# A minibinder for a Burkholderiales CBS domain-containing protein

The target is a CBS domain-containing protein from Burkholderiales.

Target sequence: MTQVAEVMTRGVQSIAPSDTIRRAAELMDELNVGALPVCEGERLKALITDRDIVVRAVSAGKDASCTVQEIASEPVEWCRETDEIESAMQRMEQLQIRRMPVVDSEGKLVGMLALGDIAVYSDGEVSSTIQAISTPSVPDR

Starting binder sequence: SKRLRRYYDEVEELFEELIEYAKEDDDDDDDDEEFEELLPRAILALYLIYLELEDSEYLRLVRRLIRRMADADAASFEEFKEAFRELFEDQ

The predicted pose of the binder on its target:
């Protein structure tokens, strides 16, 4: 009944396949995220993580000018904004992934679903107030 | 630079967290998932320092840490943290 669109983070910054892993690493650090959706224009193509950079680029001796396209591989797991949140959560647990890009019917990136977003929402109404979500402390960017 | 200082602070904080997770909070196998997220992030932050300074000693430290991704313990992370501090203080 509850859709992914109601829980997901919007306004997600992406990176292009032609961008360097240096740029990806700098963005991950600046935004305090471990993953970036890889998009051509608005279309989702892949996901790149800090682990991908470490294992597939740095460990392999690739230069920091190596492109995201070179190390982002494999079909990305994604969900639709209209999917039921419980089904998306179950997929994430079964696949052992903590983040999943969210697309619209045309494959355009519209958000990111993270386990932390689901945990806050599925706590039910911890209270009907929003102050727990608005606390500026730990659920940091 | 401000960017370099931010990378330094992040590396320090991530090592502190890694040491804590490696000591006692592993009574539960599921805690390994948070550990697995912290280590790549720490390595990446250290790699960014290397890119900023172009000092191969940082790249060498990065590579040692990558080798230990599967089996580093709290004592190892203390050693990495101290080695990092010594490199940075010599800047």

All structures and binding effects described here are computational predictions, and none is an experimental finding.

## Round 1: L44I and L48H

The starting binder is the first template, the best design so far against which a variant is compared. In its second helix, L44 rests against target A25, D50 and I53, and L48 against target A25, E26 and D29.

With L44I and L48H, predicted affinity falls sharply, and no reliable complex emerges. Isoleucine branches closer to the backbone and histidine is more polar, so either could spoil the leucines' fit.

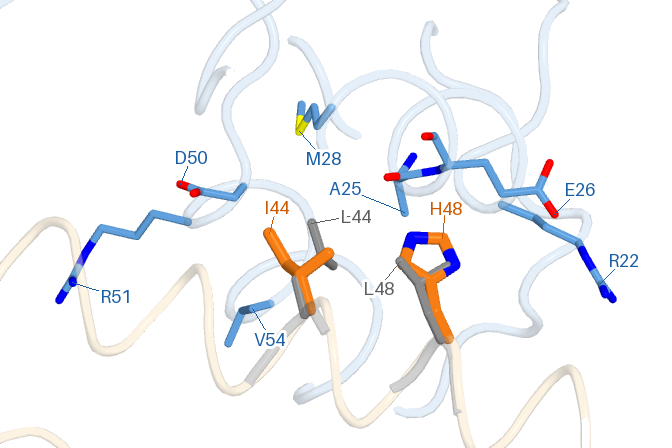
L44I and L48H are overlaid on the template's pose near target A25, E26 and D50, with old side chains gray, new ones orange and target residues blue. Throughout, dashed lines are the polar contacts of just the one model drawn; only those that persist from model to model count as bonds in the text.

## Round 2: R6K, L44I and E52V

L44I returns with R6K and E52V. R6, in the binder's first helix, forms a salt bridge with target D29, while E52 only grazes target R22.

Predicted affinity again falls steeply, leaving the binder's placement uncertain. L44I is common to both rounds, which casts suspicion on it without isolating it.

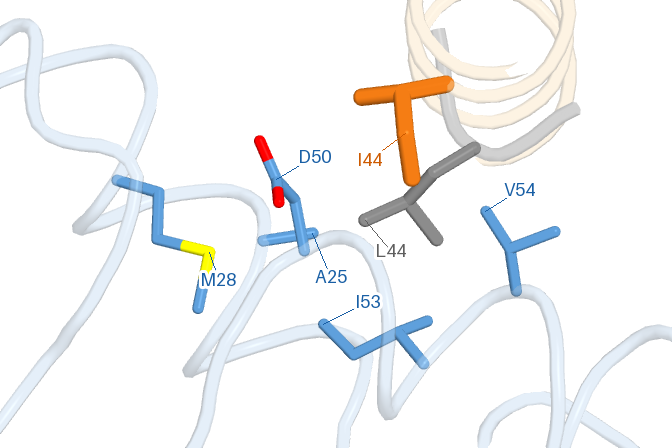
L44I is shown with target A25, D50 and I53.

## Round 3: R41E, Y47F and L51M

These substitutions all lie in the binder's second helix. R41 brushes target N32, V33, G34 and D50, Y47 leans on target V58, and L51 meets target R22 and A64.

The result is a large fall in predicted affinity, with no dependable pose. Glutamate near target D50 might be repelled, but the other substitutions could matter as much.

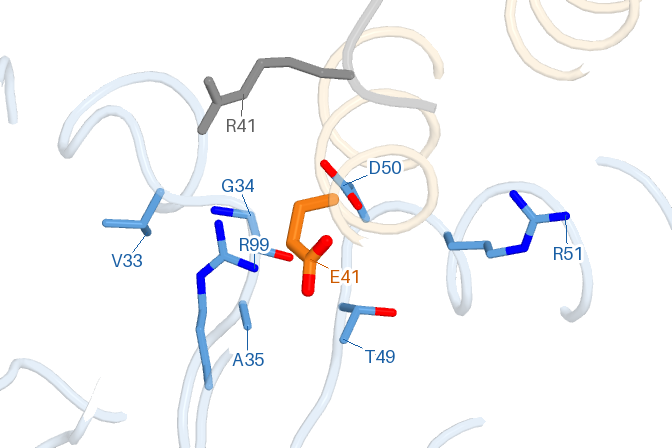
R41E is overlaid on the template's pose near target V33, G34 and D50.

## Round 4: E37R, L51M and R63W

Binder E37 lies against target R98 and pairs with its charge. L51 contacts target R22 and A64, and binder R63 skims target G61.

Predicted affinity falls a long way, and the binding geometry is unresolved. E37R would replace an attraction with a repulsion, a plausible cause, though not the only candidate.

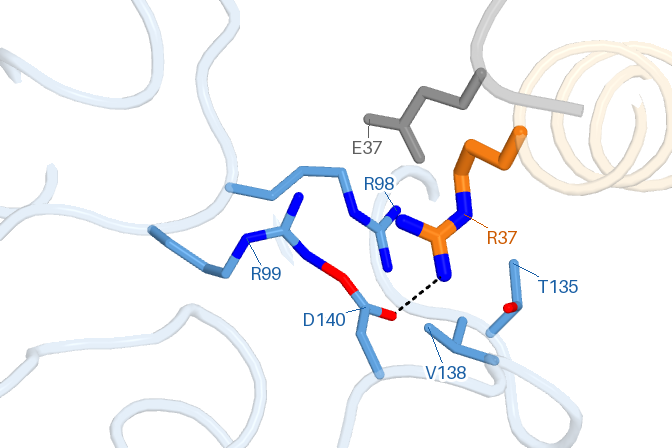
E37R is shown with target R98, R99 and V138.

## Round 5: E10K and Y47W

E10, in the binder's first helix, sits close to the similarly charged target D29. Y47 has its packing contact with target V58.

Predicted affinity rises, and this variant becomes the template. K10 forms a salt bridge with target D29 and a hydrogen bond to its backbone. W47 keeps V58 and spreads across target I21, R22, A25 and A64, although binder L48 loses D29. Both the charge reversal and the larger ring over a mostly nonpolar patch probably help, but their shares cannot be separated.

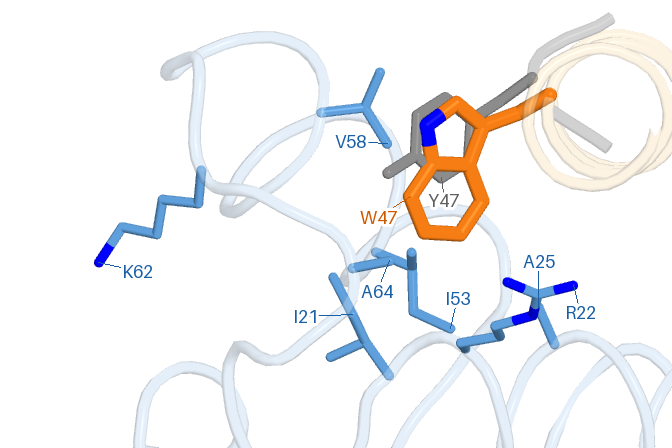
Y47W is shown with target I21, R22, A25, V58 and A64.

## Round 6: E33D, L48N and L51H

Binder E33 has no persistent partner in the new template. L48 covers target A25 and E26, and L51 adjoins target R22 and A64.

Here predicted affinity falls. D33 stays free and H51 retains the leucine's partners, but N48 only brushes target A25 and D29. Polar side chains probably cover this surface less well than leucines.

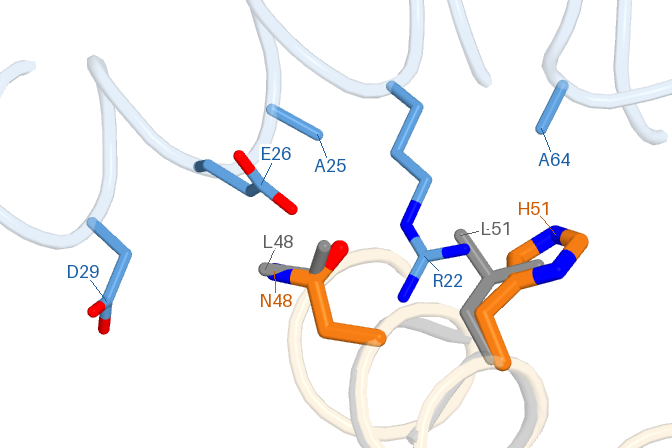
L48N and L51H are shown with target R22, A25, E26 and A64.

## Round 7: R41Q, W47F and E52S

Binder R41 now donates a hydrogen bond to target N32. W47 spans the patch between target I21 and V58, and E52 lightly touches target R22.

A steep fall in predicted affinity follows, without a trustworthy complex. The smaller ring at 47 may leave the patch uncovered, though there are no reliable contacts to confirm this.

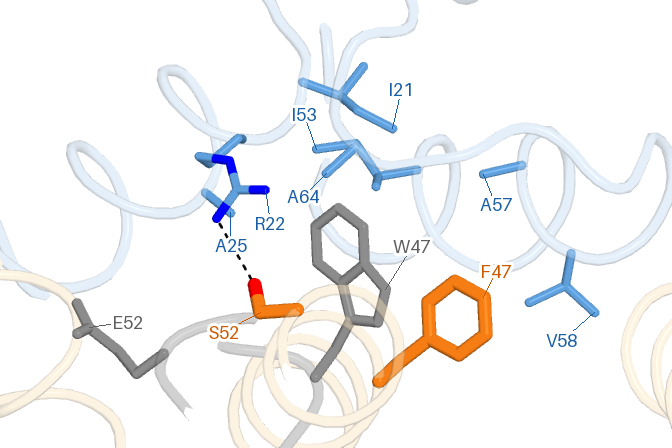
W47F and E52S are shown with target I21, R22, V58 and A64.

## Round 8: K10E, D30H and E52R

K10E restores the starting residue where lysine pairs with target D29. Binder D30 has no lasting contact, and E52 grazes target R22.

Predicted affinity falls markedly. E10 again faces the negative target D29, R52 approaches the positive target R22, and H30 finds no partner. Binder R6 also loses its salt bridge, and W47 loses target A25. The new repulsions offer a likely explanation.

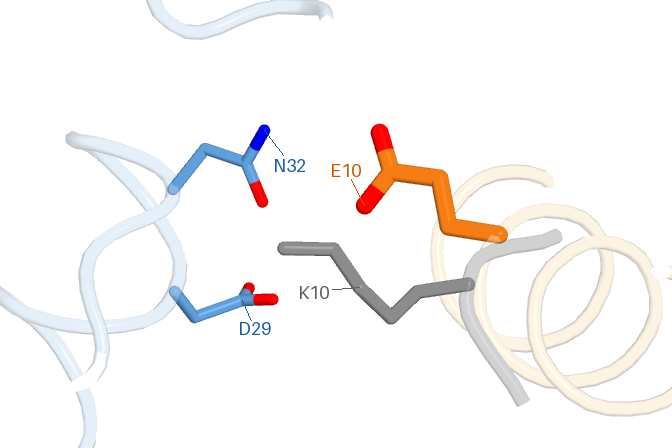
K10E is shown with target D29 and N32.

## Round 9: R41N, L44F and L48S

Binder R41 hydrogen-bonds to target N32. L44 sits on target A25, D50 and I53, and L48 on target A25 and E26.

Predicted affinity falls heavily, and the binder finds no convincing placement. Phenylalanine may crowd the site at 44, while serine would leave little cover at 48.

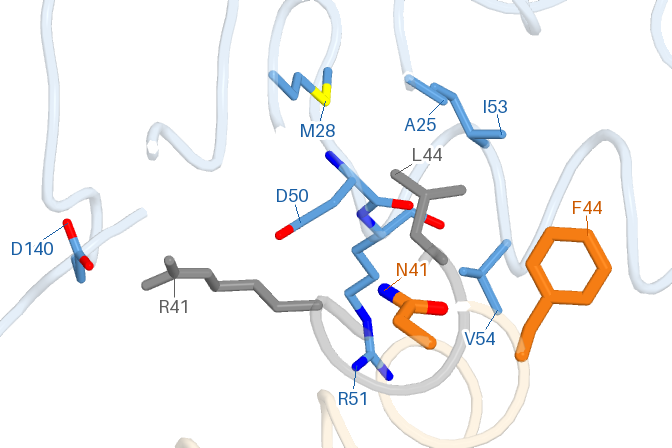
L44F and R41N are overlaid on the template's pose near target A25, D50 and I53.

## Round 10: R3Q, L44K and I66V

Binder R3 pairs with target E26 but also lies near the positive target R22. L44 contacts target A25, D50 and I53, and I66, in the third helix, meets target V54, V58 and S59.

Predicted affinity falls, though less than with the earlier variants at 44. Q3 forfeits the salt bridge, K44 loses target I53 and V66 loses target V58, while W47 picks up I53. Lysine's flexible chain may partly imitate leucine, with its charge tolerated near target D50.

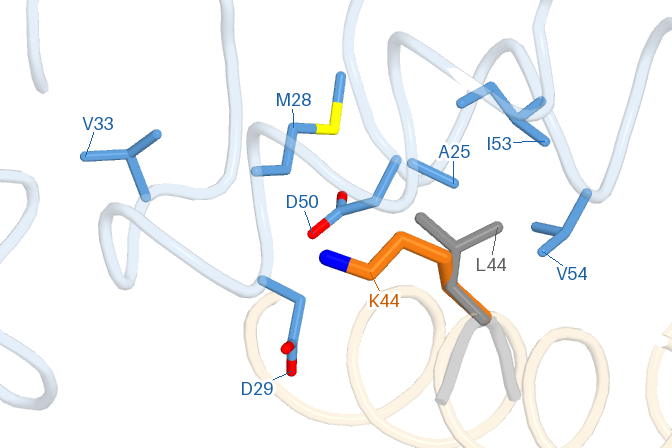
L44K is shown with target A25, D50 and I53.

## Round 11: K10A, L44F and L48S

The substitutions at the binder leucines flanking target A25 recur, now with K10A, which removes the lysine paired with target D29.

Once more the fall in predicted affinity is large and the pose indeterminate. The recurrence points toward L44F with L48S, although losing the salt bridge could add to the cost.

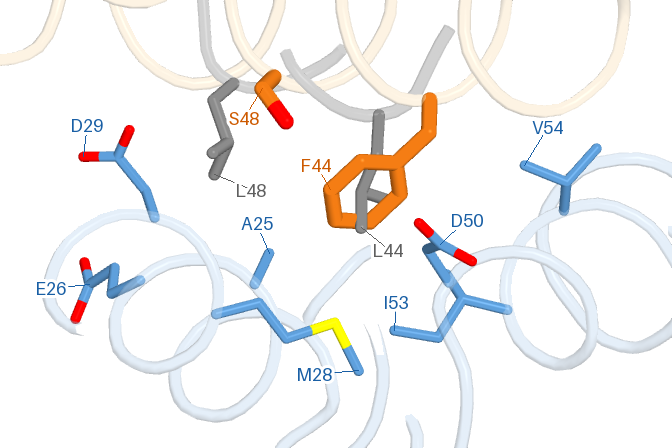
L44F and L48S are shown with target A25, E26, D50 and I53.

## Round 12: D30V, E33M and L48E

Binder D30 and E33 make no stable contacts, whereas L48 lies over target A25 and E26.

Predicted affinity falls substantially. V30 remains free and M33 skims target R98. E48 gains a salt bridge to target R22 but sits near the negative target E26. L44 gains target V54, yet it and W47 both lose target A25, and K10 loses its backbone hydrogen bond. The new ion pair apparently cannot repay the repulsion and lost packing.

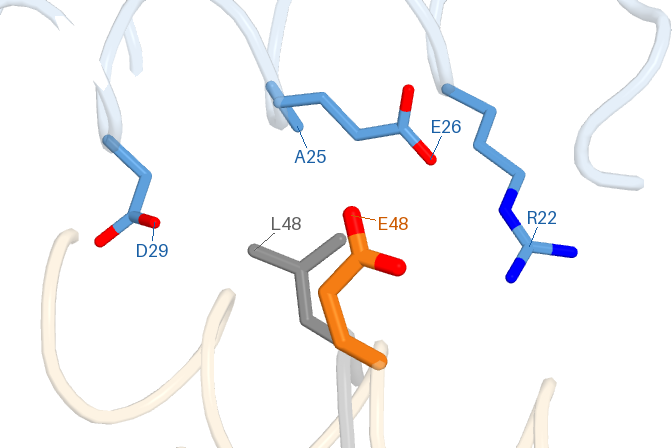
L48E is shown with target R22, A25 and E26.

## Round 13: E37D and W47F

Binder E37 forms a salt bridge with target R98, and W47 covers target I21, R22, A25, V58 and A64.

This pair brings a large fall in predicted affinity. D37 preserves the salt bridge, but F47 reaches only V58, much like the original tyrosine, and L48 loses target E26. The smaller ring is therefore the likelier cause.

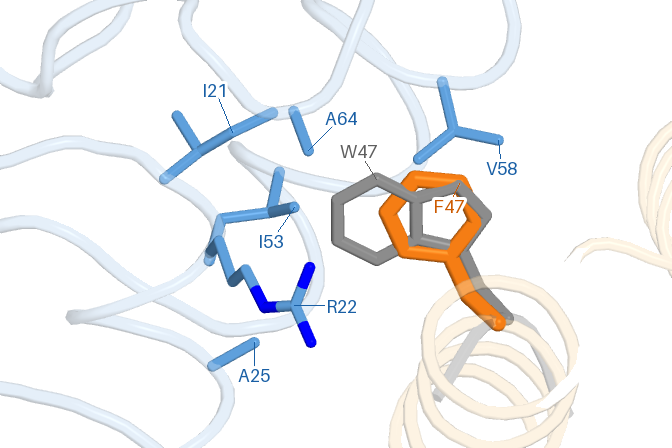
W47F is shown with target I21, R22, A25, V58 and A64.

## Round 14: R6A and E34K

Binder R6 shares target D29 with K10, while E34 has no regular partner.

Predicted affinity is essentially unchanged, and the template stands. Neither A6 nor K34 makes a steady contact. The R6 salt bridge seems dispensable, perhaps because K10 still engages the same aspartate.

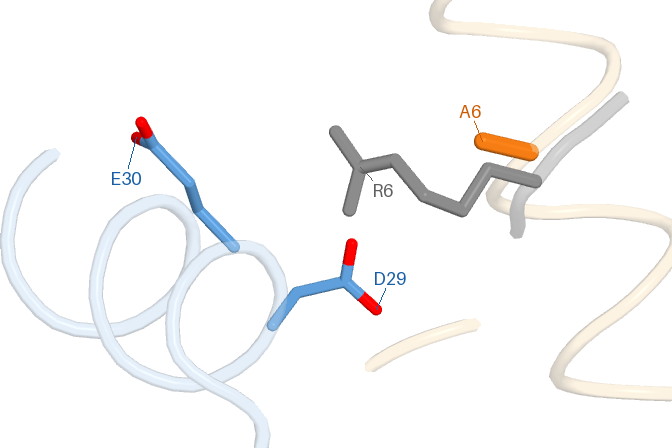
R6A is shown with target D29 and E30.

## Round 15: E36D, W47F and M69L

W47F, at the patch around target V58, returns with new companions. Binder E36 pairs with target R51, and M69, in a loop, brushes target R51 and V54.

Predicted affinity falls far below the template's. D36 keeps its salt bridge, L69 loses contact, and K10 loses its backbone hydrogen bond. F47 again holds only target V58, strengthening the inference that this patch needs tryptophan's breadth.

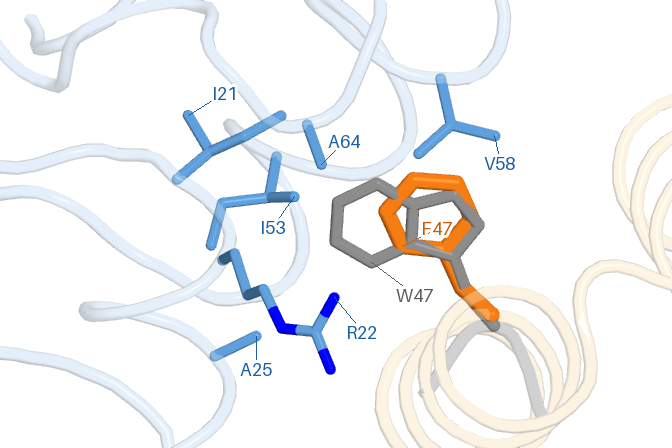
W47F is shown with target I21, R22, V58 and A64.

## Round 16: R6F and D30W

Aromatic rings replace binder R6, which pairs with target D29, and binder D30, which has no steady partner.

Predicted affinity falls. F6 only grazes target D29, W30 makes no lasting contact, and M69 settles against target V54. K10 loses both its salt bridge and its hydrogen bond. Since R6A was tolerated, disturbance of K10 may matter more than loss of the arginine.

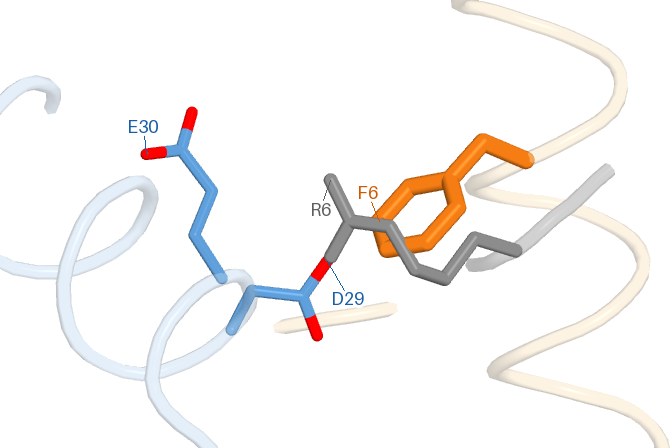
R6F is shown with target D29 and E30.

## Round 17: D30H and L44F

D30H alters a binder residue without a regular partner, and L44F enlarges the side chain on target A25, D50 and I53.

The fall in predicted affinity is large. H30 stays free, while F44 adds target M28 and V54, and W47 adds I53. However, the binder shifts, with P40 losing target D50 and K10 its backbone hydrogen bond. The ring probably makes room for itself at the expense of the surrounding fit.

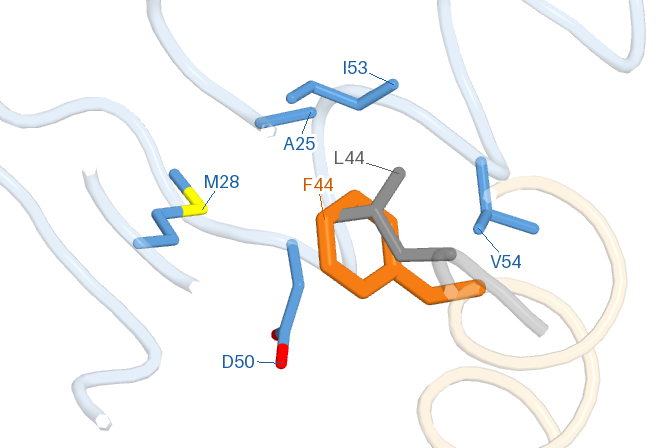
L44F is shown with target A25, M28, D50, I53 and V54.

## Round 18: D30R and P40K

Binder D30 is again replaced, along with P40, which lies in the second helix against target D50 and R51.

Predicted affinity falls sharply. R30 finds no partner, and K40 loses target D50 while pressing against the positive target R51. That repulsion is the likeliest reason.

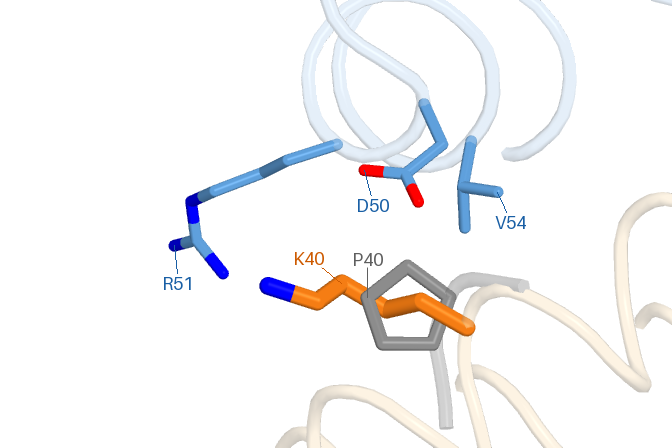
P40K is shown with target D50, R51 and V54.

## Round 19: P40I, R41Q and L51I

Binder P40 touches target D50 and R51, R41 hydrogen-bonds to target N32, and L51 rests on target R22 and A64.

Predicted affinity rises, and the substitutions are carried forward. I40 keeps proline's partners and adds target V54, as does L44. Q41 lies against target R141 and hydrogen-bonds to it, while I51 preserves leucine's contacts. In exchange, K10 loses its backbone hydrogen bond and approaches the positive R141, W47 loses target A25, and L48 loses target E26.

Isoleucine at 40 may add nonpolar cover and suit a helix better than proline, and neutral glutamine can meet R141 without repulsion. No substitution can be credited alone.

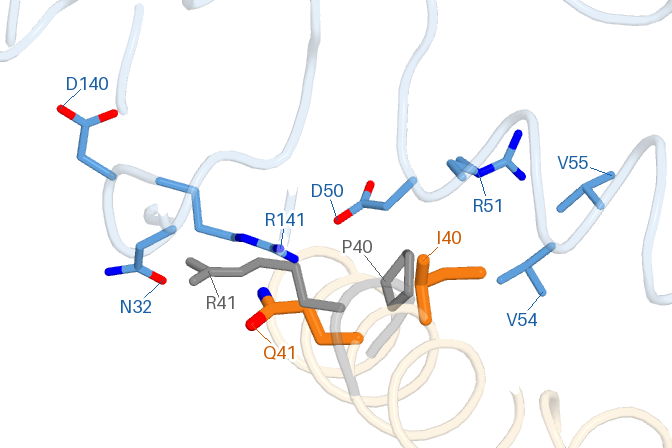
P40I and R41Q are shown with target D50, R51, V54 and R141.

## What the target wants from a binder

The best design overall carries E10K, P40I, R41Q, Y47W and L51I. Its interface is modelled with confidence, and its predicted affinity is far above that of the starting binder.

Final binder sequence: SKRLRRYYDKVEELFEELIEYAKEDDDDDDDDEEFEELLIQAILALWLIYIELEDSEYLRLVRRLIRRMADADAASFEEFKEAFRELFEDQ

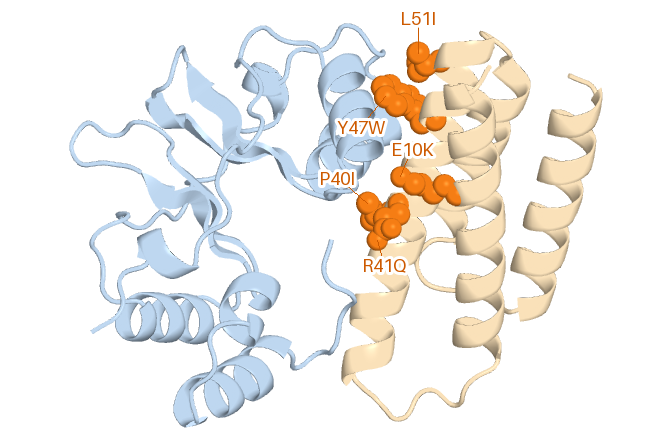
The final complex shows the target in pale blue, the binder in pale orange and side chains that differ from the start as orange spheres.

The predictions favor a nonpolar stripe along the binder's second helix. Tryptophan at 47 covers target I21, R22, V58 and A64, and leucine at 44 fits among target A25, D50, I53 and V54. Isoleucines at 40 and 43 meet target V54, leucine at 48 covers target A25, and isoleucine or leucine at 51 lies against target R22 and A64.

Around this stripe, they favor lysine at binder position 10 for target D29, glutamine at 41 for target R141, and glutamate at 36 for target R51. Binder R6 appears less important.

They disfavor a smaller ring at 47, isoleucine, phenylalanine or lysine at 44, and polar residues at 48. Like charges facing target D29, R22 or R51 also accompany falls in predicted affinity. Because every variant combines substitutions, these preferences are inferences, firmest at binder positions 44, 47 and 48, where the pattern repeats.